User: Which surface does this minibinder cover on its target, a transcriptional regulatory protein from Actinomycetes?

Target: MIRVLVVDDQRAVADGHRVLVDRVPGFVTVAVTHNGEDALVRVASGGVDLILLDFGLPGIHGLEVCRQLQQTEAPVDVIAITADRNLVTLRQSVRLGIVGYLLKPFSFAALRQTLERYAAFRVAVAGDRPVDQQEIDAALDRLRERSHTEMPKGMSRETLDDVRHAVAVAPDGLTAAQAAAATDVSRVTARRYLEFLTHSGGCLREPIRGHAGRPEIRYRVRPI

Starting binder: MEFTEEELKEILKELVKVATKEFGNKEYFESFLNDPDYEDAEEAIEDIMFVFIKGEEYKLEFN

Predicted complex (target, then binder):
Amino acid sequence: MIRVLVVDDQRAVADGHRVLVDRVPGFVTVAVTHNGEDALVRVASGGVDLILLDFGLPGIHGLEVCRQLQQTEAPVDVIAITADRNLVTLRQSVRLGIVGYLLKPFSFAALRQTLERYAAFRVAVAGDRPVDQQEIDAALDRLRERSHTEMPKGMSRETLDDVRHAVAVAPDGLTAAQAAAATDVSRVTARRYLEFLTHSGGCLREPIRGHAGRPEIRYRVRPI
Amino acid sequence: MEFTEEELKEILKELVKVATKEFGNKEYFESFLNDPDYEDAEEAIEDIMFVFIKGEEYKLEFN
Repeated sequence: MIRVLVVDDQRAVADGHRVLVDRVPGFVTVAVTHNGEDALVRVASGGVDLILLDFGLPGIHGLEVCRQLQQTEAPVDVIAITADRNLVTLRQSVRLGIVGYLLKPFSFAALRQTLERYAAFRVAVAGDRPVDQQEIDAALDRLRERSHTEMPKGMSRETLDDVRHAVAVAPDGLTAAQAAAATDVSRVTARRYLEFLTHSGGCLREPIRGHAGRPEIRYRVRPI
Repeated sequence: MEFTEEELKEILKELVKVATKEFGNKEYFESFLNDPDYEDAEEAIEDIMFVFIKGEEYKLEFN
């Protein structure tokens, strides 16, 4: 069991992430904290293997939490979770040795895949025995898997181009239902392509107020 | 790994409990469990988590 600390200042988000993590086999949430100072205290108490760390914390930023963990050589790995698309922050976090990076909002499938890659990496590097070059390369590849550059099985380039075009010509963006109507596919299919475009950087997700006050998700072309 | 629809519904029920505790408005959040506009529970999970993340930013009301 990989013991997880969830850190997010938004209580519903932190508890939601805890619920999702606890359903991934091999993982258990052992604590939830809502700021970087409490996270550092909790790690110092021991029994934490992995931190899901929101970088946009009040007080000390998640990047500073990473710096302090590195300086004390804490035996814990970090997966960064952030709404921040700042390239400088990304480069600094990679230099500080994070093992994963998730942009909020992310799907449960994306969280699960990130955790599973981390677990495989941890198994591959377990123990003291000498490793050969092939084992080293395989361990590093597990952490670097780039699903956004590889089209999932069952997606067509033609439909992807149709969905991309539908988003591009919609000045206010599209919901999944609107994209489905524009491309003559099911709403589920349209959502799959829109989420692929979002993860590969082709569009952005935005909330809008839907019918009966429920939020809807709209997809819009990424500003240049 | 894949989740069955039953497993996803259980996850969604837990998230509805989290939402009700943090935001109130039990009727609104329970609507995620059986809304016919969702194809499956995974879609509802994604949307309720989006509400958790963006609710305050976009001034969503949960009364």

Expert: It covers two neighbouring regions. One is a largely nonpolar patch formed by target A12, V13, G16, V19, L20 and F108, met by the binder's N-terminal loop and helices 1 and 3. The other combines target P207, P215 and I217 with the arginines R187, R191 and R214, and faces binder helices 2 and 3 and the loop between them. All structures here are modelled, and every stated effect on binding comes from a computed rating of the interface rather than from an experiment.

User: What does I11->L + F50->Y do in the first trial?

Expert: It is expected to hurt badly. Binder I11 lies against target R23 and F108, while binder F50 sits among target P105, E206, P207 and I217. A tyrosine hydroxyl may be hard to bury there, but the variant cannot be placed reliably, so that is only an inference.

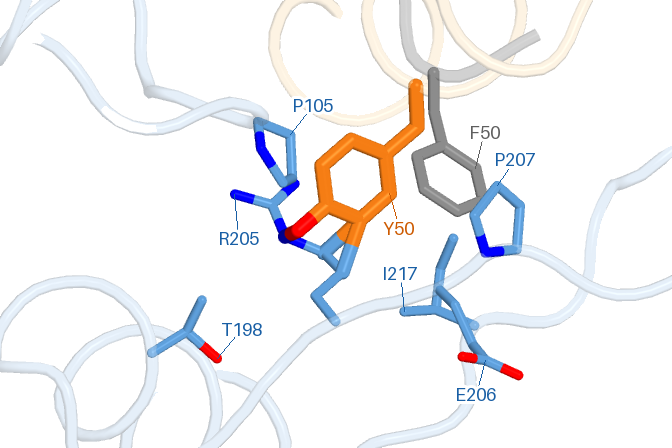
Binder F50->Y near target P105, P207 and I217, with the old side chain gray, the new one orange and target residues blue. The close-ups each come from a single predicted structure, whose polar contacts are dashed; the discussion ignores those that don't recur across predictions.

User: How about F52->I + L60->E?

Expert: This pair is superior to the start by the score and is carried forward. On binder helix 3, I52 keeps the phenylalanine's contacts with target A12 and V13 but no longer reaches G16, and binder E60 gives up leucine's contact with target P215. Elsewhere, binder E42 gains a salt bridge to target R112, while binder I53 loses a backbone hydrogen bond to target Q10. A smaller side chain may fit the target helix more comfortably, though neither substitution is tested alone.

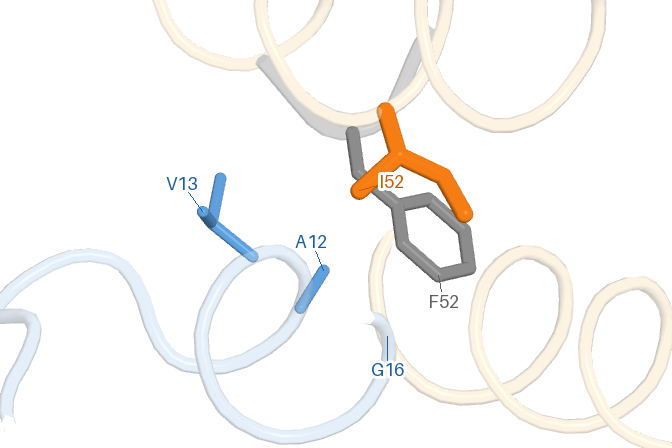
Binder F52->I beside target A12, V13 and G16.

User: And E14->H + M49->T?

Expert: The predicted effect is strongly negative against the new best design so far, and no dependable complex emerges. Binder E14 normally pairs with target R23, and binder M49 covers target G16 and L20. Histidine lacks the negative charge, and threonine is probably too short to fill the space over the glycine.

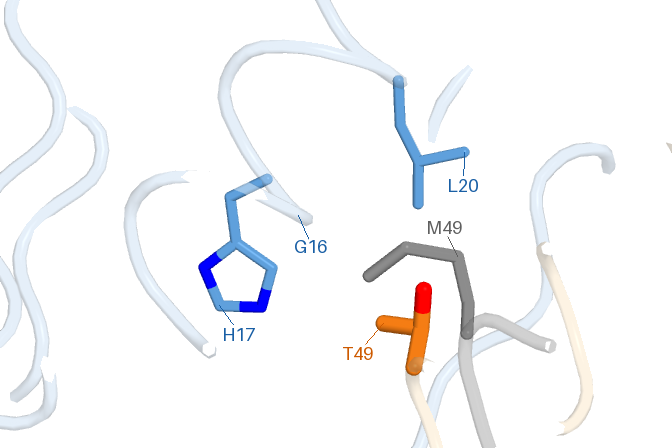
Binder M49->T with target G16, H17 and L20.

User: What happens with I11->L + F50->E?

Expert: The variant is far inferior by the score. Binder L11 adds target V19 and L20 to isoleucine's contacts, but binder E50 leaves the P105, R205, P207 and I217 pocket of the target and meets only P215. The bridge from binder E42 to target R112 also disappears. Exchanging a well-surrounded ring for a charge is a plausible main cost.

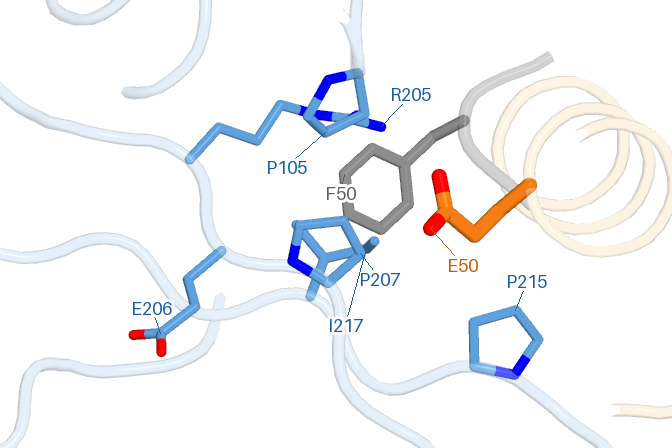
Binder F50->E among target P105, P207, P215 and I217.

User: What about F3->I + E22->L?

Expert: They are predicted to be highly deleterious, leaving the binding mode uncertain. Beforehand, F3 in the binder's N-terminal loop rests against target R23, F108 and R112, and binder E22 touches target A12. Isoleucine may be a poor replacement for a flat ring among aromatic and arginine side chains.

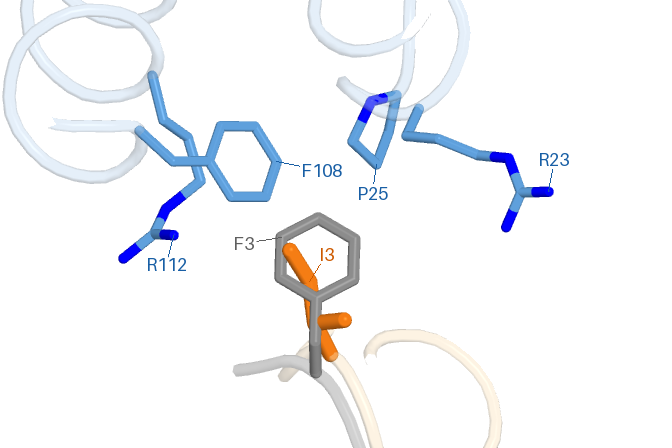
Binder F3->I, laid onto the earlier design's pose, near target R23, F108 and R112.

User: How does E10->D + E22->R fare?

Expert: It is expected to hurt. On binder helix 1, position 10 still just grazes target R23 and position 22 still meets target A12, so the contacts do not explain the loss.

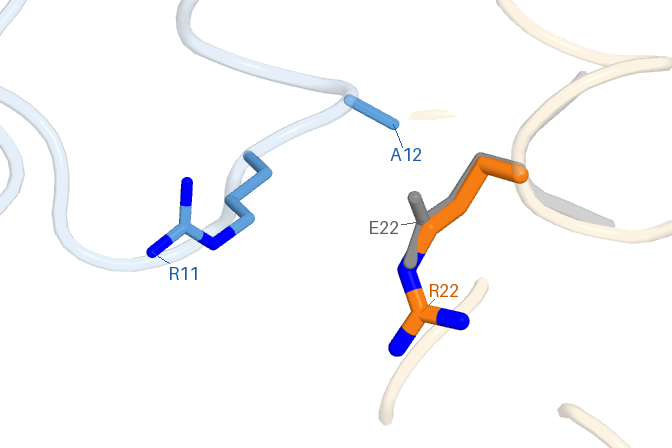
Binder E22->R beside target R11 and A12.

User: And E22->Q + D37->R + I53->R + F62->G?

Expert: This set is much inferior by the score, with no trustworthy placement. Binder I53 ordinarily nestles against target V13, K104 and P105, and binder D37 has a backbone hydrogen bond with target R187. Both new arginines would bring positive charge near basic target residues, which could be unfavorable. Binder F62 has no lasting target contact, but glycine there might loosen helix 3.

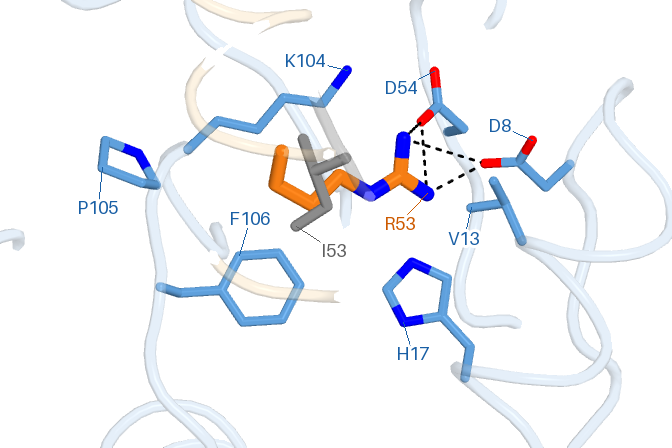
Binder I53->R near target V13, K104 and P105.

User: What comes of E10->M + L15->D + E46->R + K54->G?

Expert: A large negative effect is predicted, and the complex cannot be modelled with confidence. Aspartate would put a charge where binder L15 covers target G16 and V19. Binder position 46, beside target S107, reverses its charge, and glycine could weaken helix 3. Any of these might contribute.

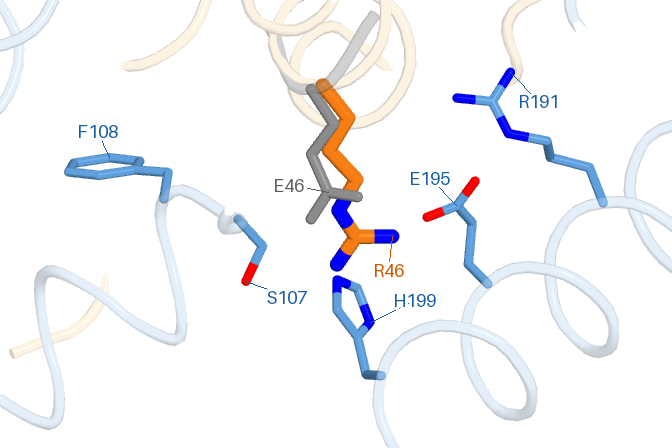
Binder E46->R, overlaid on the earlier design's pose, near target S107, F108 and R191.

User: What does E14->S + Y28->E + Y38->V + E61->S do?

Expert: It is expected to hurt considerably. Binder E28 on helix 2 gains a salt bridge to target R209, but the two serines give up bridges to target R23 and R209. In the binder's loop, V38 loses the tyrosine's hydrogen bond and packing with target R214. The new ion pair apparently cannot make up for these losses.

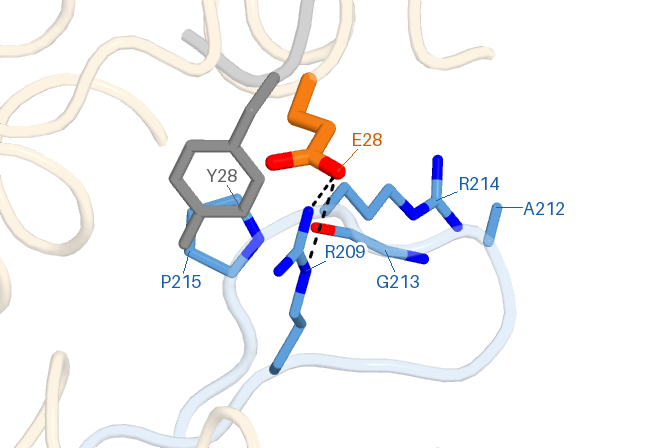
Binder Y28->E with target R209, G213, R214 and P215.

User: And V18->K + F32->Y + E46->Y?

Expert: These are predicted to be strongly deleterious. The original binder residues touch the target at separate places: V18 at A12 and D15, F32 at R214, and E46 at S107. Each replacement is larger, so crowding is possible, but there is no reliable structure to confirm it.

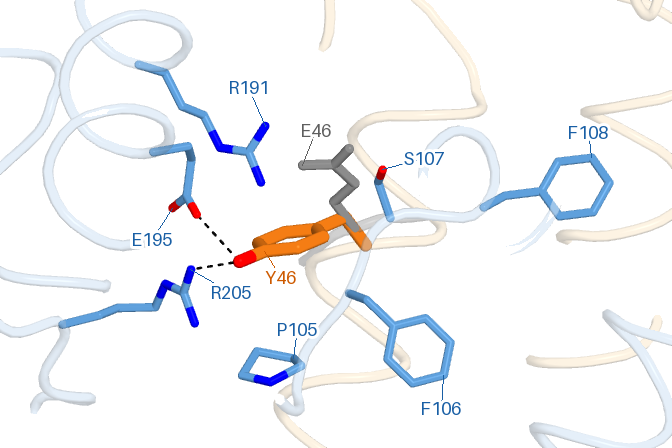
Binder E46->Y near target S107, F108, R191 and R205.

User: How about E14->A + Y28->F + E61->Y?

Expert: The result is inferior by the score. Binder A14 and Y61 cannot form the glutamates' salt bridges with target R23 and R209. Binder F28 keeps target P215 but lets go of G213 and R214. Lost charge pairing is again a reasonable suspect.

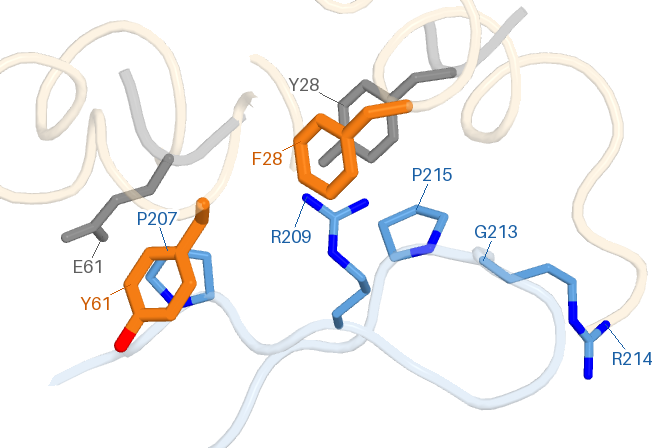
Binder E61->Y + Y28->F around target R209, R214 and P215.

User: What is the effect of I11->D + Y28->D + D47->W + F50->V?

Expert: The predicted effect is very negative, and the binder's position is unresolved. Binder D47 normally bridges to target R191 and R205, which tryptophan cannot do. Valine probably underfills the pocket of binder F50, and binder D11 would set a charge against target F108.

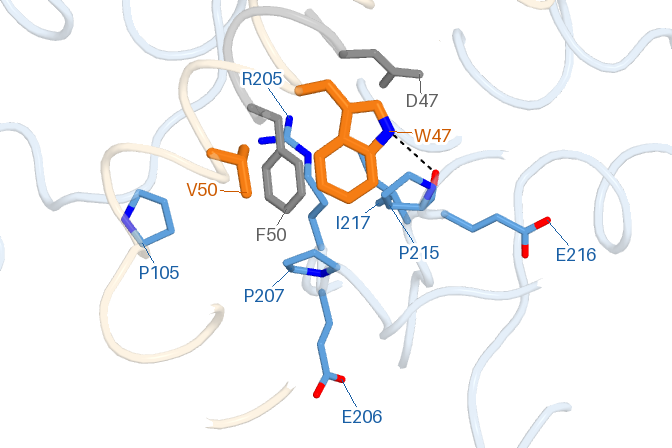
Binder F50->V + D47->W near target P105, R205, P207 and I217.

User: And L8->M + E22->Y + E39->Y?

Expert: This trial is expected to help, and all three substitutions enter the best design so far. On binder helix 1, the longer M8 settles against target F108, which leucine only brushes. Binder Y22 spreads over target R11, A12 and D15 and hydrogen-bonds to D15, while binder Y39 retains the contact with target V188. Binder K21 and S31 also gain polar links to target D15 and R214, respectively. The credit cannot be divided.

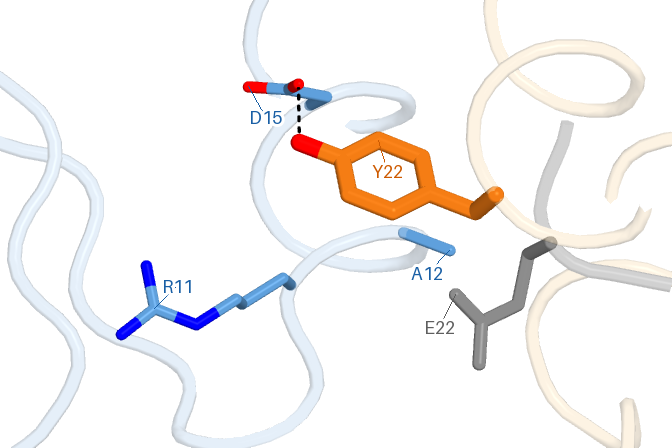
Binder E22->Y with target R11, A12 and D15.

User: What about Y22->E + Y28->L + Y39->E + E46->D?

Expert: The combination is predicted to be beneficial and becomes the best design so far. Binder positions 22 and 39 return to glutamate, so those tyrosines are dispensable in this setting, while M8 stays. Binder D46 keeps its contact with target S107 and a hydrogen bond to the F108 backbone, but drops a bridge to target R205. Binder L28 loses tyrosine's hydrogen bond to the target G213 backbone. Meanwhile, binder F50 gains contact with target R205 and E206. Perhaps the shorter acid lets that ring settle in, although the contacts explain the gain only partly.

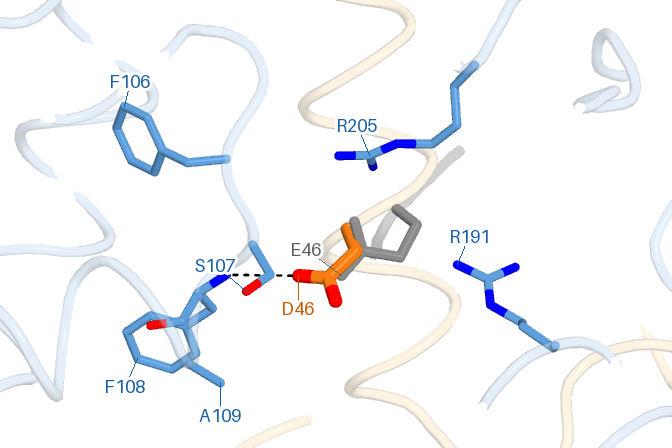
Binder E46->D beside target S107, F108 and R205.

User: How does E42->M + I52->F + Y58->Q + E61->D compare?

Expert: By the score, it is far inferior. Binder M42 forfeits the salt bridge to target R112, and binder Q58 loses the ring's contact with target P207, whereas binder D61 still pairs with target R209. Binder F52 reaches target G16 again. The outcome fits a preference for isoleucine there, but the other losses could equally explain it.

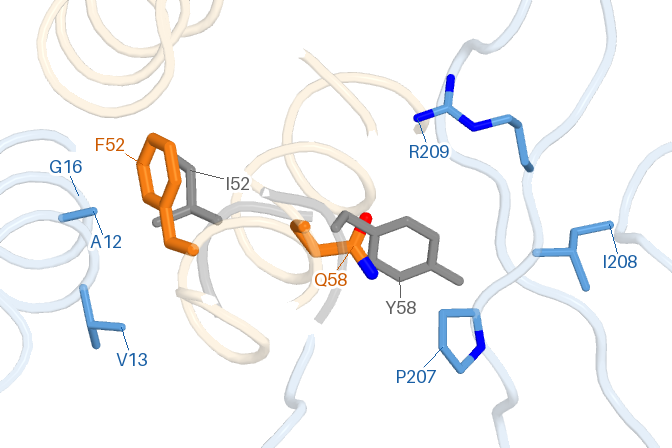
Binder I52->F + Y58->Q with target A12, V13, G16 and P207.

User: And I11->L + V16->I?

Expert: The predicted effect is negative. Binder L11 again adds target V19 and L20, and binder position 16 makes no stable target contact either way, so the contacts offer no clear cause. Both earlier trials with I11->L fall further, which points toward their position 50 substitutions, though the backgrounds differ.

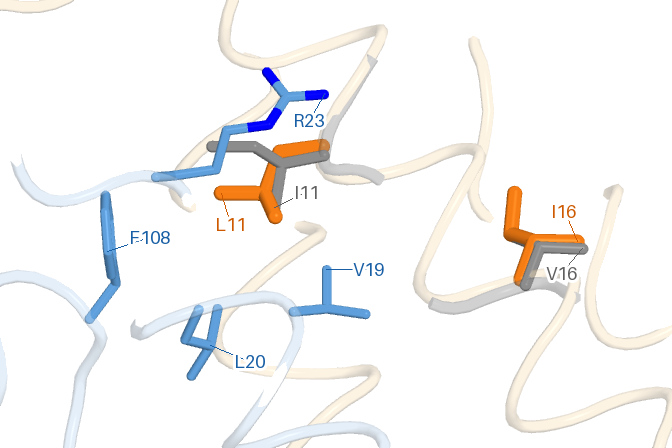
Binder I11->L + V16->I with target V19, L20, R23 and F108.

User: What does V18->N + K54->L + E61->Y do?

Expert: It is predicted to be deleterious. Binder N18 gains a hydrogen bond to target D15 but leaves A12, and binder L54 loses target P207. Binder Y61 lies against target R209 and P215 without the former salt bridge. An exposed hydrogen bond competes with water and may not repay those losses.

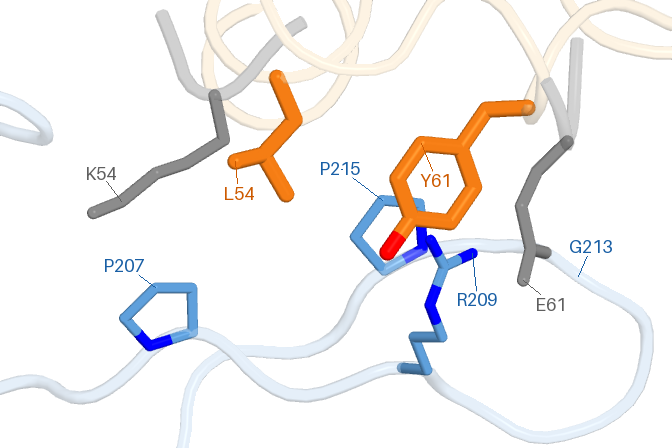
Binder E61->Y + K54->L near target P207, R209 and P215.

User: How about F3->R + E14->V?

Expert: That pair is expected to hurt greatly. Binder R3 abandons target R23, F108 and R112 and only skims P25, while binder V14 preserves the contact with target V19. The likelier cause is position 3, where a positive charge replaces a ring lying between two target arginines.

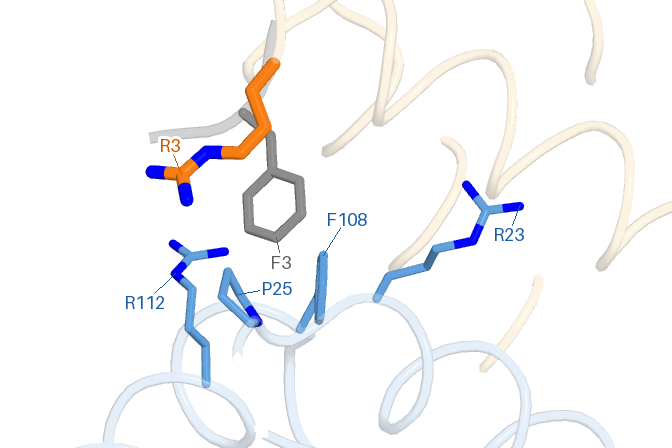
Binder F3->R with target R23, P25, F108 and R112.

User: Which design is best overall?

Expert: The one carrying L8->M + Y28->L + E46->D + F52->I + L60->E. It is far superior to the start by the score, and its interface is modelled with confidence.

Its sequence: MEFTEEEMKEILKELVKVATKEFGNKELFESFLNDPDYEDAEEAIDDIMFVIIKGEEYKEEFN

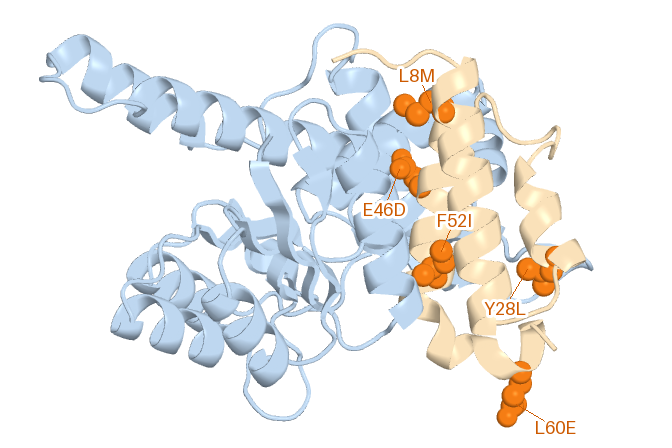
The whole final complex, with the target pale blue, the binder pale orange and side chains that differ from the start as orange spheres.

User: What does this target want from a binder?

Expert: The predictions favor nonpolar anchors bordered by acids. Binder F3 suits the site at target F108 and R112, and binder F50 suits the pocket at target P105, P207 and I217. Binder M8, I11, L15, V18, M49, I52 and I53 cover the nonpolar patch, where fit seems to matter more than extra reach.

Around them, the favored design pairs binder acids with target arginines: D35 with R214, E42 with R112, E43 and D47 with R191, and E61 with R209. It also keeps binder Y38 on target R214, binder Y58 on target P207, and a short acid at binder position 46 beside the target F108 backbone.

The predictions disfavor charging the nonpolar anchors, replacing the phenylalanines at binder positions 3 and 50, and removing acids that meet target arginines. Because every trial combines substitutions, each preference for a single position remains an inference.